# Changes to a minibinder against an exonuclease domain-containing protein

The target is an exonuclease domain-containing protein from Verrucomicrobiales.

Target sequence: MTIAETTFAALDFEAAGAVPDKPDVPIQIGIATGRLGEQPVLYDSFLAIDRPVTRGAQRVHGITDAQLAGAPTLLQLYPTLKQHLGNCPLVAHAHGTEKRFLASLPGHPFGPWLDTLKLARKVYPQAESHRLGGLCDALGLTPRLRELVPGRDWHDALFDAAASLILLFHIVEELDLAEHPLGTLRL

Starting binder: NDIDDERMEVFKRAVRALARIDRDGDSEAADALLKSIVDSINRINSKRLLLRMLAYAERREKDVGSPAVRKVIRALQKAYLFFDDDSDN

Predicted starting complex, target first:
Amino acid sequence: MTIAETTFAALDFEAAGAVPDKPDVPIQIGIATGRLGEQPVLYDSFLAIDRPVTRGAQRVHGITDAQLAGAPTLLQLYPTLKQHLGNCPLVAHAHGTEKRFLASLPGHPFGPWLDTLKLARKVYPQAESHRLGGLCDALGLTPRLRELVPGRDWHDALFDAAASLILLFHIVEELDLAEHPLGTLRL
Amino acid sequence: NDIDDERMEVFKRAVRALARIDRDGDSEAADALLKSIVDSINRINSKRLLLRMLAYAERREKDVGSPAVRKVIRALQKAYLFFDDDSDN
């Protein structure tokens, strides 16, 4: 299976913020799913949690406790997540957090994972920053991203997920990798 | 090492010549030299040498804005990406 034939599901989570003695928890998931050269399918949801969003986290992503009112839990979204992520290679920029949050779901093997941070470090070793926003700005991708996900910005889970997908496809196009095996992207 | 330094000097001369030929609009000469450079890149077995070449080519492209030199950069990026890495085996 070539990269051109593959549907990728990029995802990102925003989180409530670390508190002492409790693991961080997700409060928004964003998903951008598509093939090279096609308009991606976009999905996002807030996620219910049992504690307040920290002020530090809120300063980063702007998500408030009021916005989480009535939101589903991650587990309640599981059928929807299987629909969007099932049978797709998953894309994330520094995917450790995303993998950890998905691991809380029972029994379903999500993956394989493609990490755009690892990929970008190999393709752009001289870049001043490998942060997603910095790379997208340096590569001129941010205007396309704002058109794709209007009304959103960095630190919104859907915006950041879409950015990972666009970054992946930009690299594939620049290096003419479309007809290469999917394994070319796993680092 | 002395071999890598010699290969680097040959590469630098080739990239400078490519940029000049491209600017002069001699597309046949530019294509021929570009092919020779890309073929040489694809035979390199040293990550360190690929990175040195990439740093040089990126600086040169920033200075001169050559489409042909951008193709050299893409060939280097691709060669480095395909270079075998312990993390995926």
């Amino acid at each position: 299976m070539t990269i051109a034939e593959t549907t990728f599901a990029a995802l990102d989570f925003e989180a409530a913020g670390a508190v002492p003695d409790k693991p961080d928890v997700p409060i928004q998931i964003g998903i951008a799913t598509g093939r090279l050269g096609e308009q991606p399918v976009l999905y996002d949801s807030f996620l219910a949690i049992d504690r307040p969003v920290t002020r530090g986290a809120q300063r980063v992503h702007g998500i408030t406790d009021a916005q989480l009112a009535g939101a589903p839990t991650l587990l309640q979204l599981y059928p929807t997540l299987k629909q969007h992520l099932g049978n797709c290679p998953l894309v994330a920029h520094a995917h450790g957090t995303e993998k950890r949050f998905l691991a809380s779901l029972p029994g379903h093997p999500f993956g394989p994972w493609l990490d755009t941070l690892k990929l970008a470090r190999k393709v752009y070793p001289q870049a001043e920053s490998h942060r997603l926003g910095g790379l997208c700005d340096a590569l001129g991708l941010t205007p396309r991203l704002r058109e794709l996900v209007p009304g959103r910005d960095w630190h919104d889970a859907l915006f950041d997920a879409a950015a990972s997908l666009i970054l992946l496809f930009h690299i594939v196009e620049e290096l003419d990798l479309a007809e290469h095996p999917l394994g070319t992207l796993r680092l | 090492n002395d071999i890598d330094d010699e290969r680097m000097e040959v590469f630098k001369r080739a990239v400078r010549a490519l940029a000049r030929i491209d600017r002069d609009g001699d597309s046949e000469a530019a294509d021929a030299l570009l092919k020779s450079i890309v073929d040489s890149i694809n035979r390199i077995n040293s990550k360190r040498l690929l990175l040195r070449m990439l740093a040089y080519a990126e600086r040169r492209e920033k200075d001169v804005g050559s489409p042909a030199v951008r193709k050299v950069i893409r060939a280097l990026q691709k060669a480095y990406l395909f270079f075998d890495d312990d993390s995926d085996n």

All structures and outcomes here are computed, and none has been confirmed by experiment.

## L51Q and E58Y

Annotation for L51Q with E58Y: predicted to reduce affinity. In the starting binder, Leu51 and Glu58 of helix 3 rest against target loop residues Pro125 and Gln126, respectively. The variant has no reliable placement on the target. Polar glutamine may suit the proline ring less well, or tyrosine may be too bulky. The starting design stays.

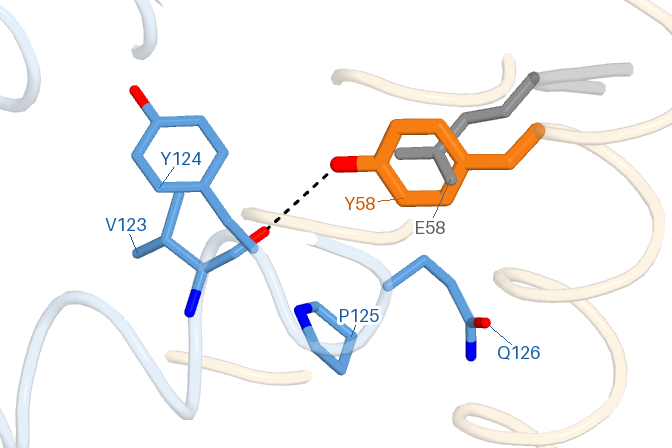
E58Y, with the old side chain in gray, the new in orange, and target Val123, Tyr124, Pro125 and Gln126 in blue. The close-ups each come from a single predicted structure, whose polar contacts are dashed; the text goes by what most predictions agree on, which may be fewer bonds.

## L51V and L54I

Assuming the binder acquires L51V and L54I, the complex is expected to be less stable. Both helix 3 leucines lie against target Pro125, and with their replacements the binding pose becomes uncertain. The new residues are still hydrophobic, so their combined shape may be the difficulty in this design. Neither is kept.

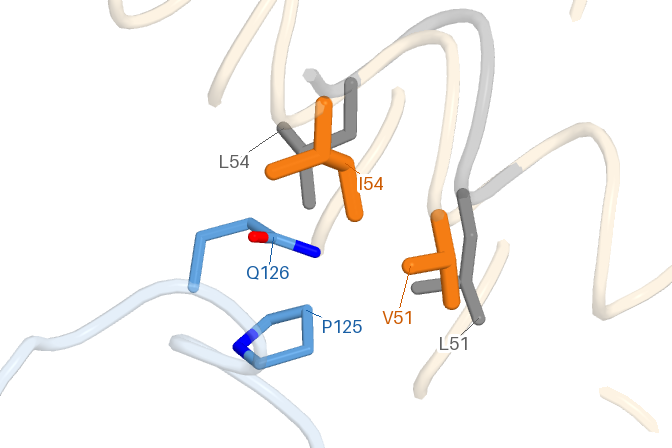
L54I and L51V with target Pro125 and Gln126.

## R74I and F82L

Predicted outcome for R74I with F82L: a gain of affinity. On helix 4, Arg74 contacts target Leu175 and forms a salt bridge with target Glu174; Ile74 keeps only the leucine contact. Phe82 covers target Leu177, His180 and Thr184, whereas Leu82 just grazes target His180, Thr184 and Arg186.

Meanwhile, binder Arg70 takes over the salt bridge and binder Leu81 settles against target Val123. This rearrangement may outweigh the lost contacts, though neither change can be credited alone. The variant becomes the best design so far.

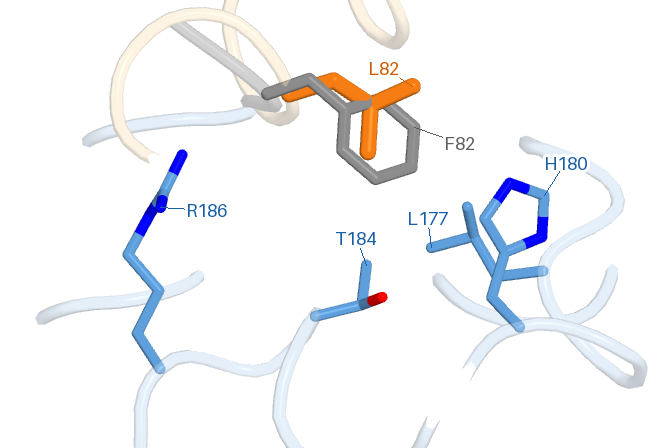
F82L with target Leu177, His180, Thr184 and Arg186.

## R13A and N89D

R13A with N89D is annotated as affinity-neutral in the prediction. Neither binder position 13, in helix 1, nor 89, at the chain's end, holds a steady target contact before or after, which probably explains the result. The changes are dropped.

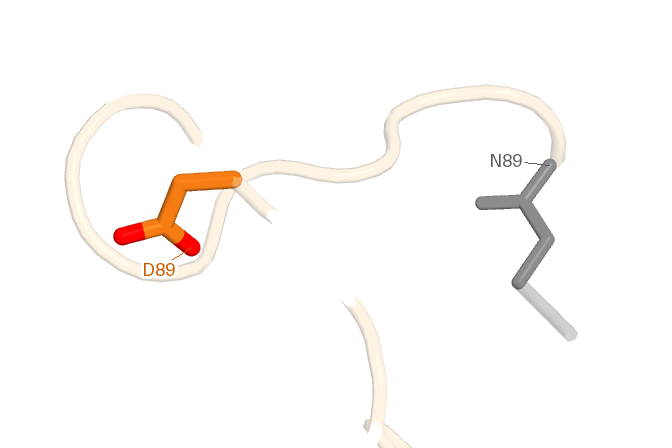
N89D, with the old binder laid onto the new pose and no target residue near enough to draw.

## L54Q and K78L

With L54Q and K78L, the complex is predicted to be much less stable. Binder Leu54 touches target Pro125, while binder Lys78 hydrogen-bonds to the backbone of target Leu175 and Asp176 and leans on Leu177. The variant cannot be placed with confidence. A leucine side chain cannot make those hydrogen bonds, and glutamine is more polar than the leucine it replaces, so either change could contribute. Both are discarded.

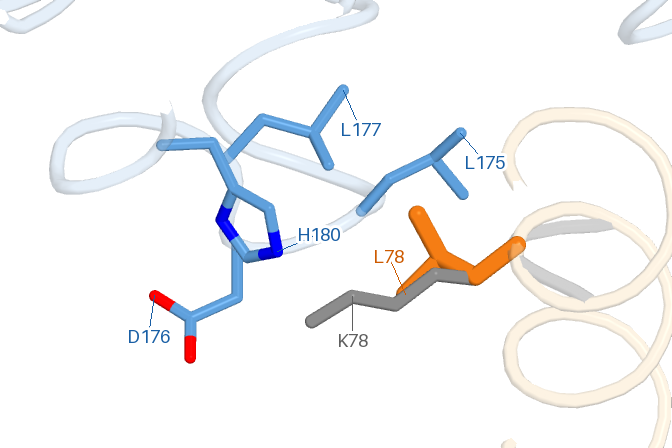
K78L laid onto the earlier design's pose, with target Leu175, Asp176, Leu177 and His180.

## Y80Q and L81W

Predicted outcome for Y80Q with L81W: a large loss of affinity. On helix 4, Tyr80 lies against target Lys122, and Leu81 meets Leu119, Lys122 and Val123 on a target helix. No dependable pose emerges for the variant. Tryptophan may overfill the leucine's site, and losing the ring at 80 may also matter. The pair is set aside.

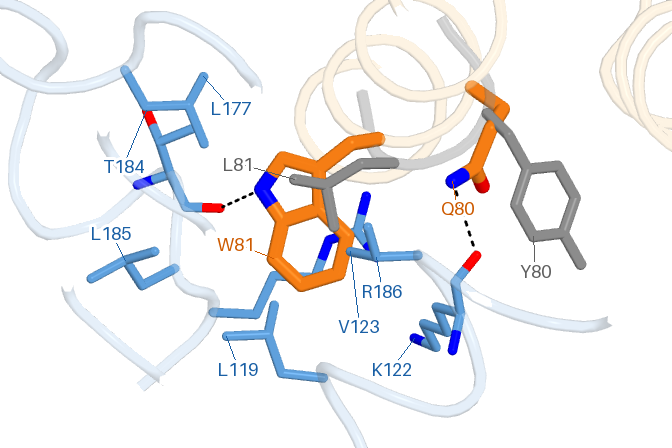
L81W and Y80Q with target residues including Leu119, Lys122, Val123 and Leu177.

## R70Q and Q77F

Annotation for R70Q with Q77F: predicted to reduce affinity sharply. On helix 4, Arg70 pairs with target Glu174, and Gln77 fits against target Val123 and Leu175. The variant's contacts are unresolved. Losing the salt bridge and forcing in a rigid ring are both plausible causes. The best design so far stands.

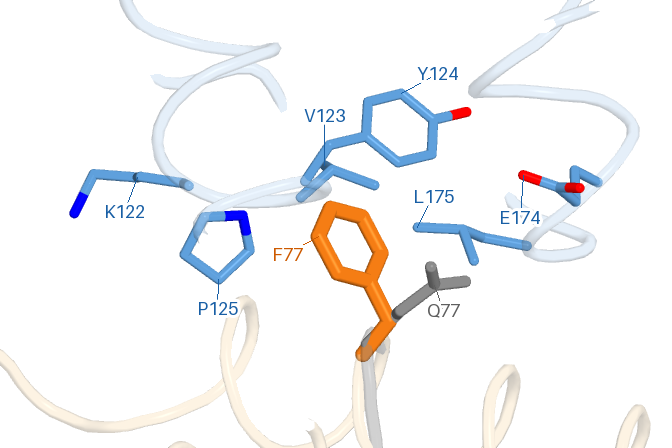
Q77F laid onto the earlier design's pose, with target residues including Val123, Glu174 and Leu175.

## Y80E and D84S

If the binder takes Y80E and D84S, the modelled complex is far less stable. Glu80 still touches target Lys122, and Ser84, in a binder loop, brushes target Arg186 as aspartate does. Binder Leu81, however, loses its contact with that lysine. An opposite charge beside the lysine is apparently not enough, and a ring may support the local packing better. Neither change is kept.

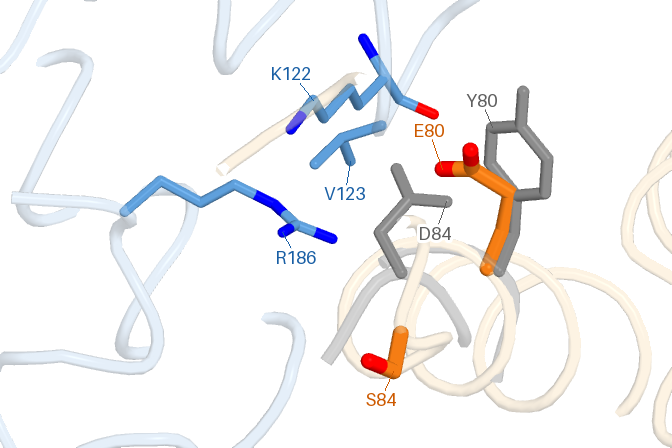
Y80E and D84S with target Lys122, Val123 and Arg186.

## A55F and E58D

Computed outcome for A55F with E58D: a gain of affinity. On helix 3, Ala55 scarcely reaches target Gln126, but Phe55 lies against both Pro125 and Gln126. The shorter Asp58 preserves its position's contact with target Gln126. Aromatic rings pack well on proline, a plausible source of the gain, although the changes are not tested separately. Both are carried forward.

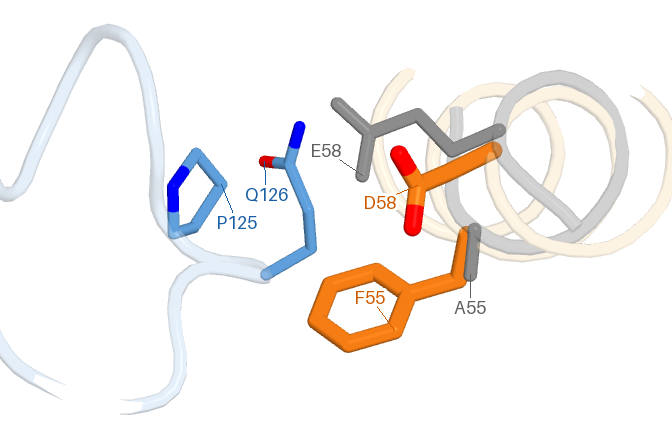
A55F and E58D with target Pro125 and Gln126.

## Q77E and D85A

The prediction marks Q77E with D85A as strongly affinity-reducing. In the best design so far, Gln77 touches target Val123 and hydrogen-bonds to its backbone, while binder loop residue Asp85 has no lasting partner. The variant's position on the target is uncertain. Glutamate may be costly because it brings charge to a nonpolar spot and lacks glutamine's hydrogen-bond donor. The pair is dropped.

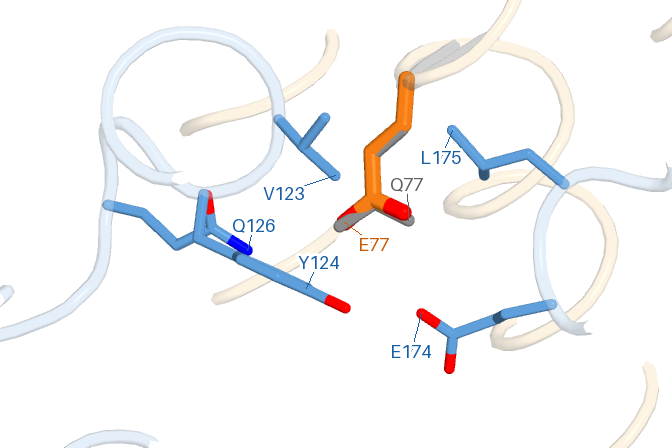
Q77E laid onto the earlier design's pose, with target residues including Val123, Tyr124 and Glu174.

## Q77L and L81W

Assuming the binder acquires Q77L and L81W, the complex is expected to be much less stable. Leu77 cannot reproduce glutamine's hydrogen bond to target Val123, and Trp81 replaces a leucine seated against target Lys122 and Val123. No trustworthy pose results. Both variants containing Trp81 fare badly, suggesting crowding, but each carries a second change. Nothing is retained.

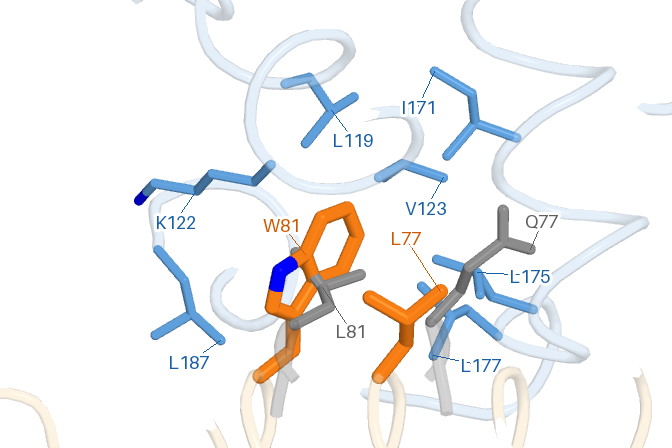
L81W and Q77L with target residues including Leu119, Lys122, Val123 and Leu175.

## K78E and L81N

Predicted outcome for K78E with L81N: a large loss of affinity. Binder Lys78 bonds to the backbone of target Leu175 and Asp176, and binder Leu81 covers target Lys122 and Val123. The new contacts cannot be assigned reliably. Glutamate probably forfeits those bonds and may repel the aspartate, while asparagine offers less hydrophobic surface. Both are discarded.

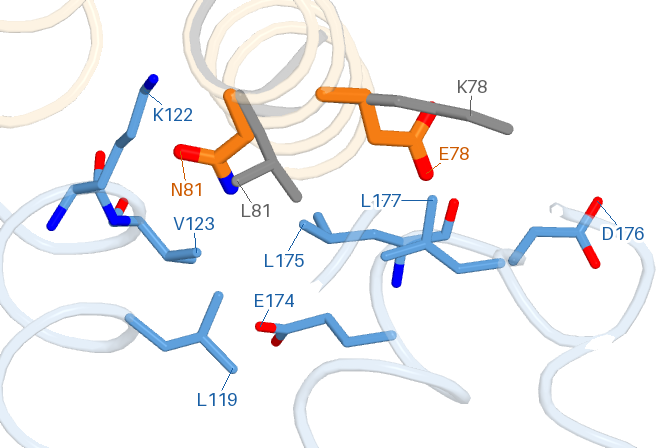
L81N and K78E laid onto the earlier design's pose, with target residues including Val123, Leu175 and Asp176.

## E61S and Y80H

Annotation for E61S with Y80H: predicted to enhance affinity. Position 61, on helix 3, has no steady target contact with either residue. His80 keeps tyrosine's packing against target Lys122 and adds a hydrogen bond to its backbone. Binder Leu54 gains contact with target Gln126, while binder Gln77 loses its hydrogen bond to target Val123. A compact polar ring may suit position 80, though a contribution from Ser61 cannot be excluded. This becomes the best design so far.

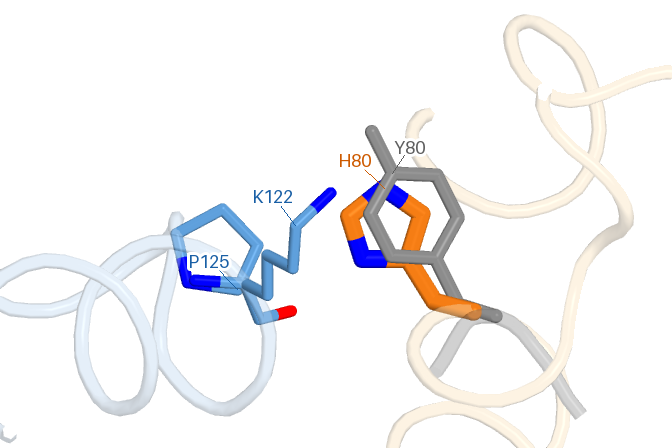
Y80H with target Lys122 and Pro125.

## L51V and F83L

With L51V and F83L, the modelled complex is about as stable as before. Val51 maintains contact with target Pro125, and binder loop position 83 remains without a steady partner. Binder Asp85 gains a salt bridge to target Arg186, and binder Lys47 no longer sits near the like-charged target Lys122. These contacts do not explain why no gain follows. The changes are not kept.

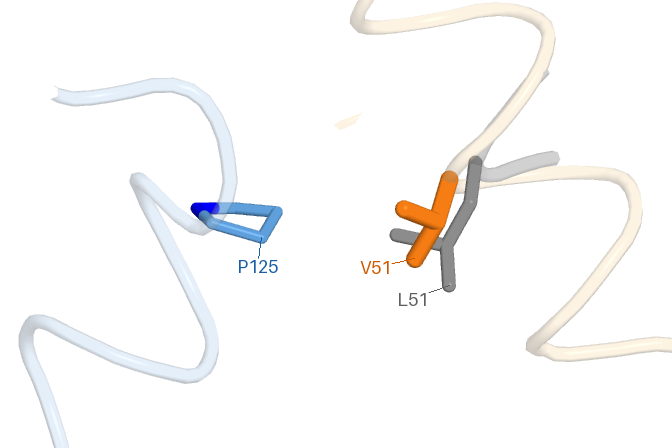
L51V with target Pro125.

## M8L and F83L

Predicted outcome for M8L with F83L: essentially no change in affinity. Position 8, in helix 1, makes no consistent target contact either way. Unlike Phe83, Leu83 forms a backbone hydrogen bond with target Arg186, which also pairs with binder Asp85. Such loop contacts may be too exposed to add much. The best design so far stays.

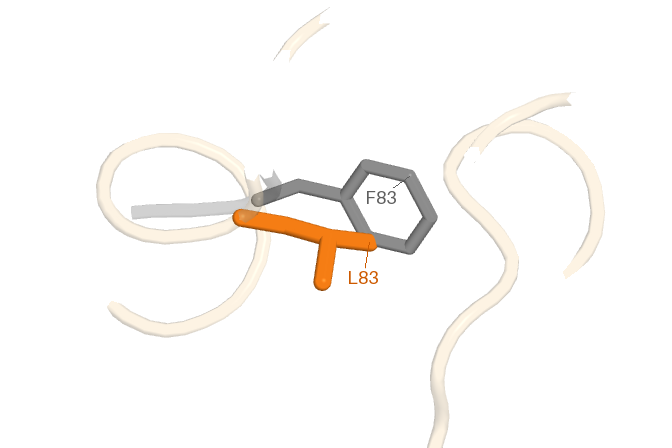
F83L, with no target residue close enough to draw.

## L54I and L82F

Annotation for L54I with L82F: predicted to be affinity-neutral. Ile54 meets target Pro125 and Gln126 as leucine does. Leu82 touches only target His180, and Phe82 adds target Leu177 and Thr184 without evident benefit. Neither is adopted. L51V and L54I are thus each tolerated in later designs, so their earlier setback may reflect their pairing or the starting interface.

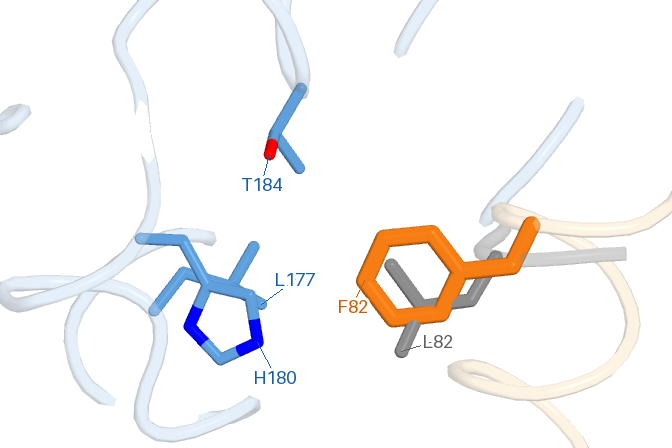
L82F with target Leu177, His180 and Thr184.

## The final design

The best design overall carries A55F, E58D, E61S, R74I, Y80H and F82L. Its interface is confidently modelled, and it is predicted to bind far better than the start.

Final sequence: NDIDDERMEVFKRAVRALARIDRDGDSEAADALLKSIVDSINRINSKRLLLRMLFYADRRSKDVGSPAVRKVIIALQKAHLLFDDDSDN

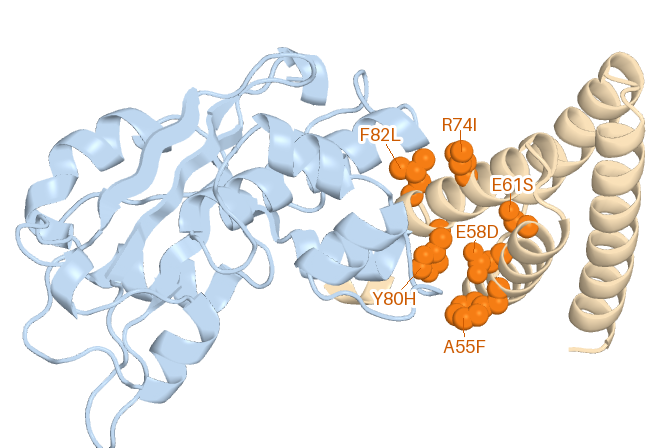
The whole final complex, with the target pale blue, the binder pale orange and side chains that differ from the start as orange spheres.

## What this target wants

On binder helix 3, the predictions favor hydrophobic residues at 51 and 54 and an aromatic ring at 55 around target Pro125, with Asp58 beside target Gln126.

On helix 4, they favor Arg70 and a hydrophobic Ile74 at target Glu174, a neutral amide at 77 against target Val123, and Lys78 bonding to the backbone of target Leu175 and Asp176. They also favor a hydrogen-bonding ring, His80, at target Lys122, and a medium-sized aliphatic residue, Leu81, against target Leu119 and Val123. Position 82 accepts leucine or phenylalanine.

Because changes come in pairs, individual effects remain inferences. Still, the predictions argue against replacing binder Arg70, Gln77 or Lys78, placing glutamine or glutamate at 80, making 81 bulky or polar, or making 51 or 54 polar. Changes away from the interface and extra loop contacts with target Arg186 bring no clear predicted gain on their own.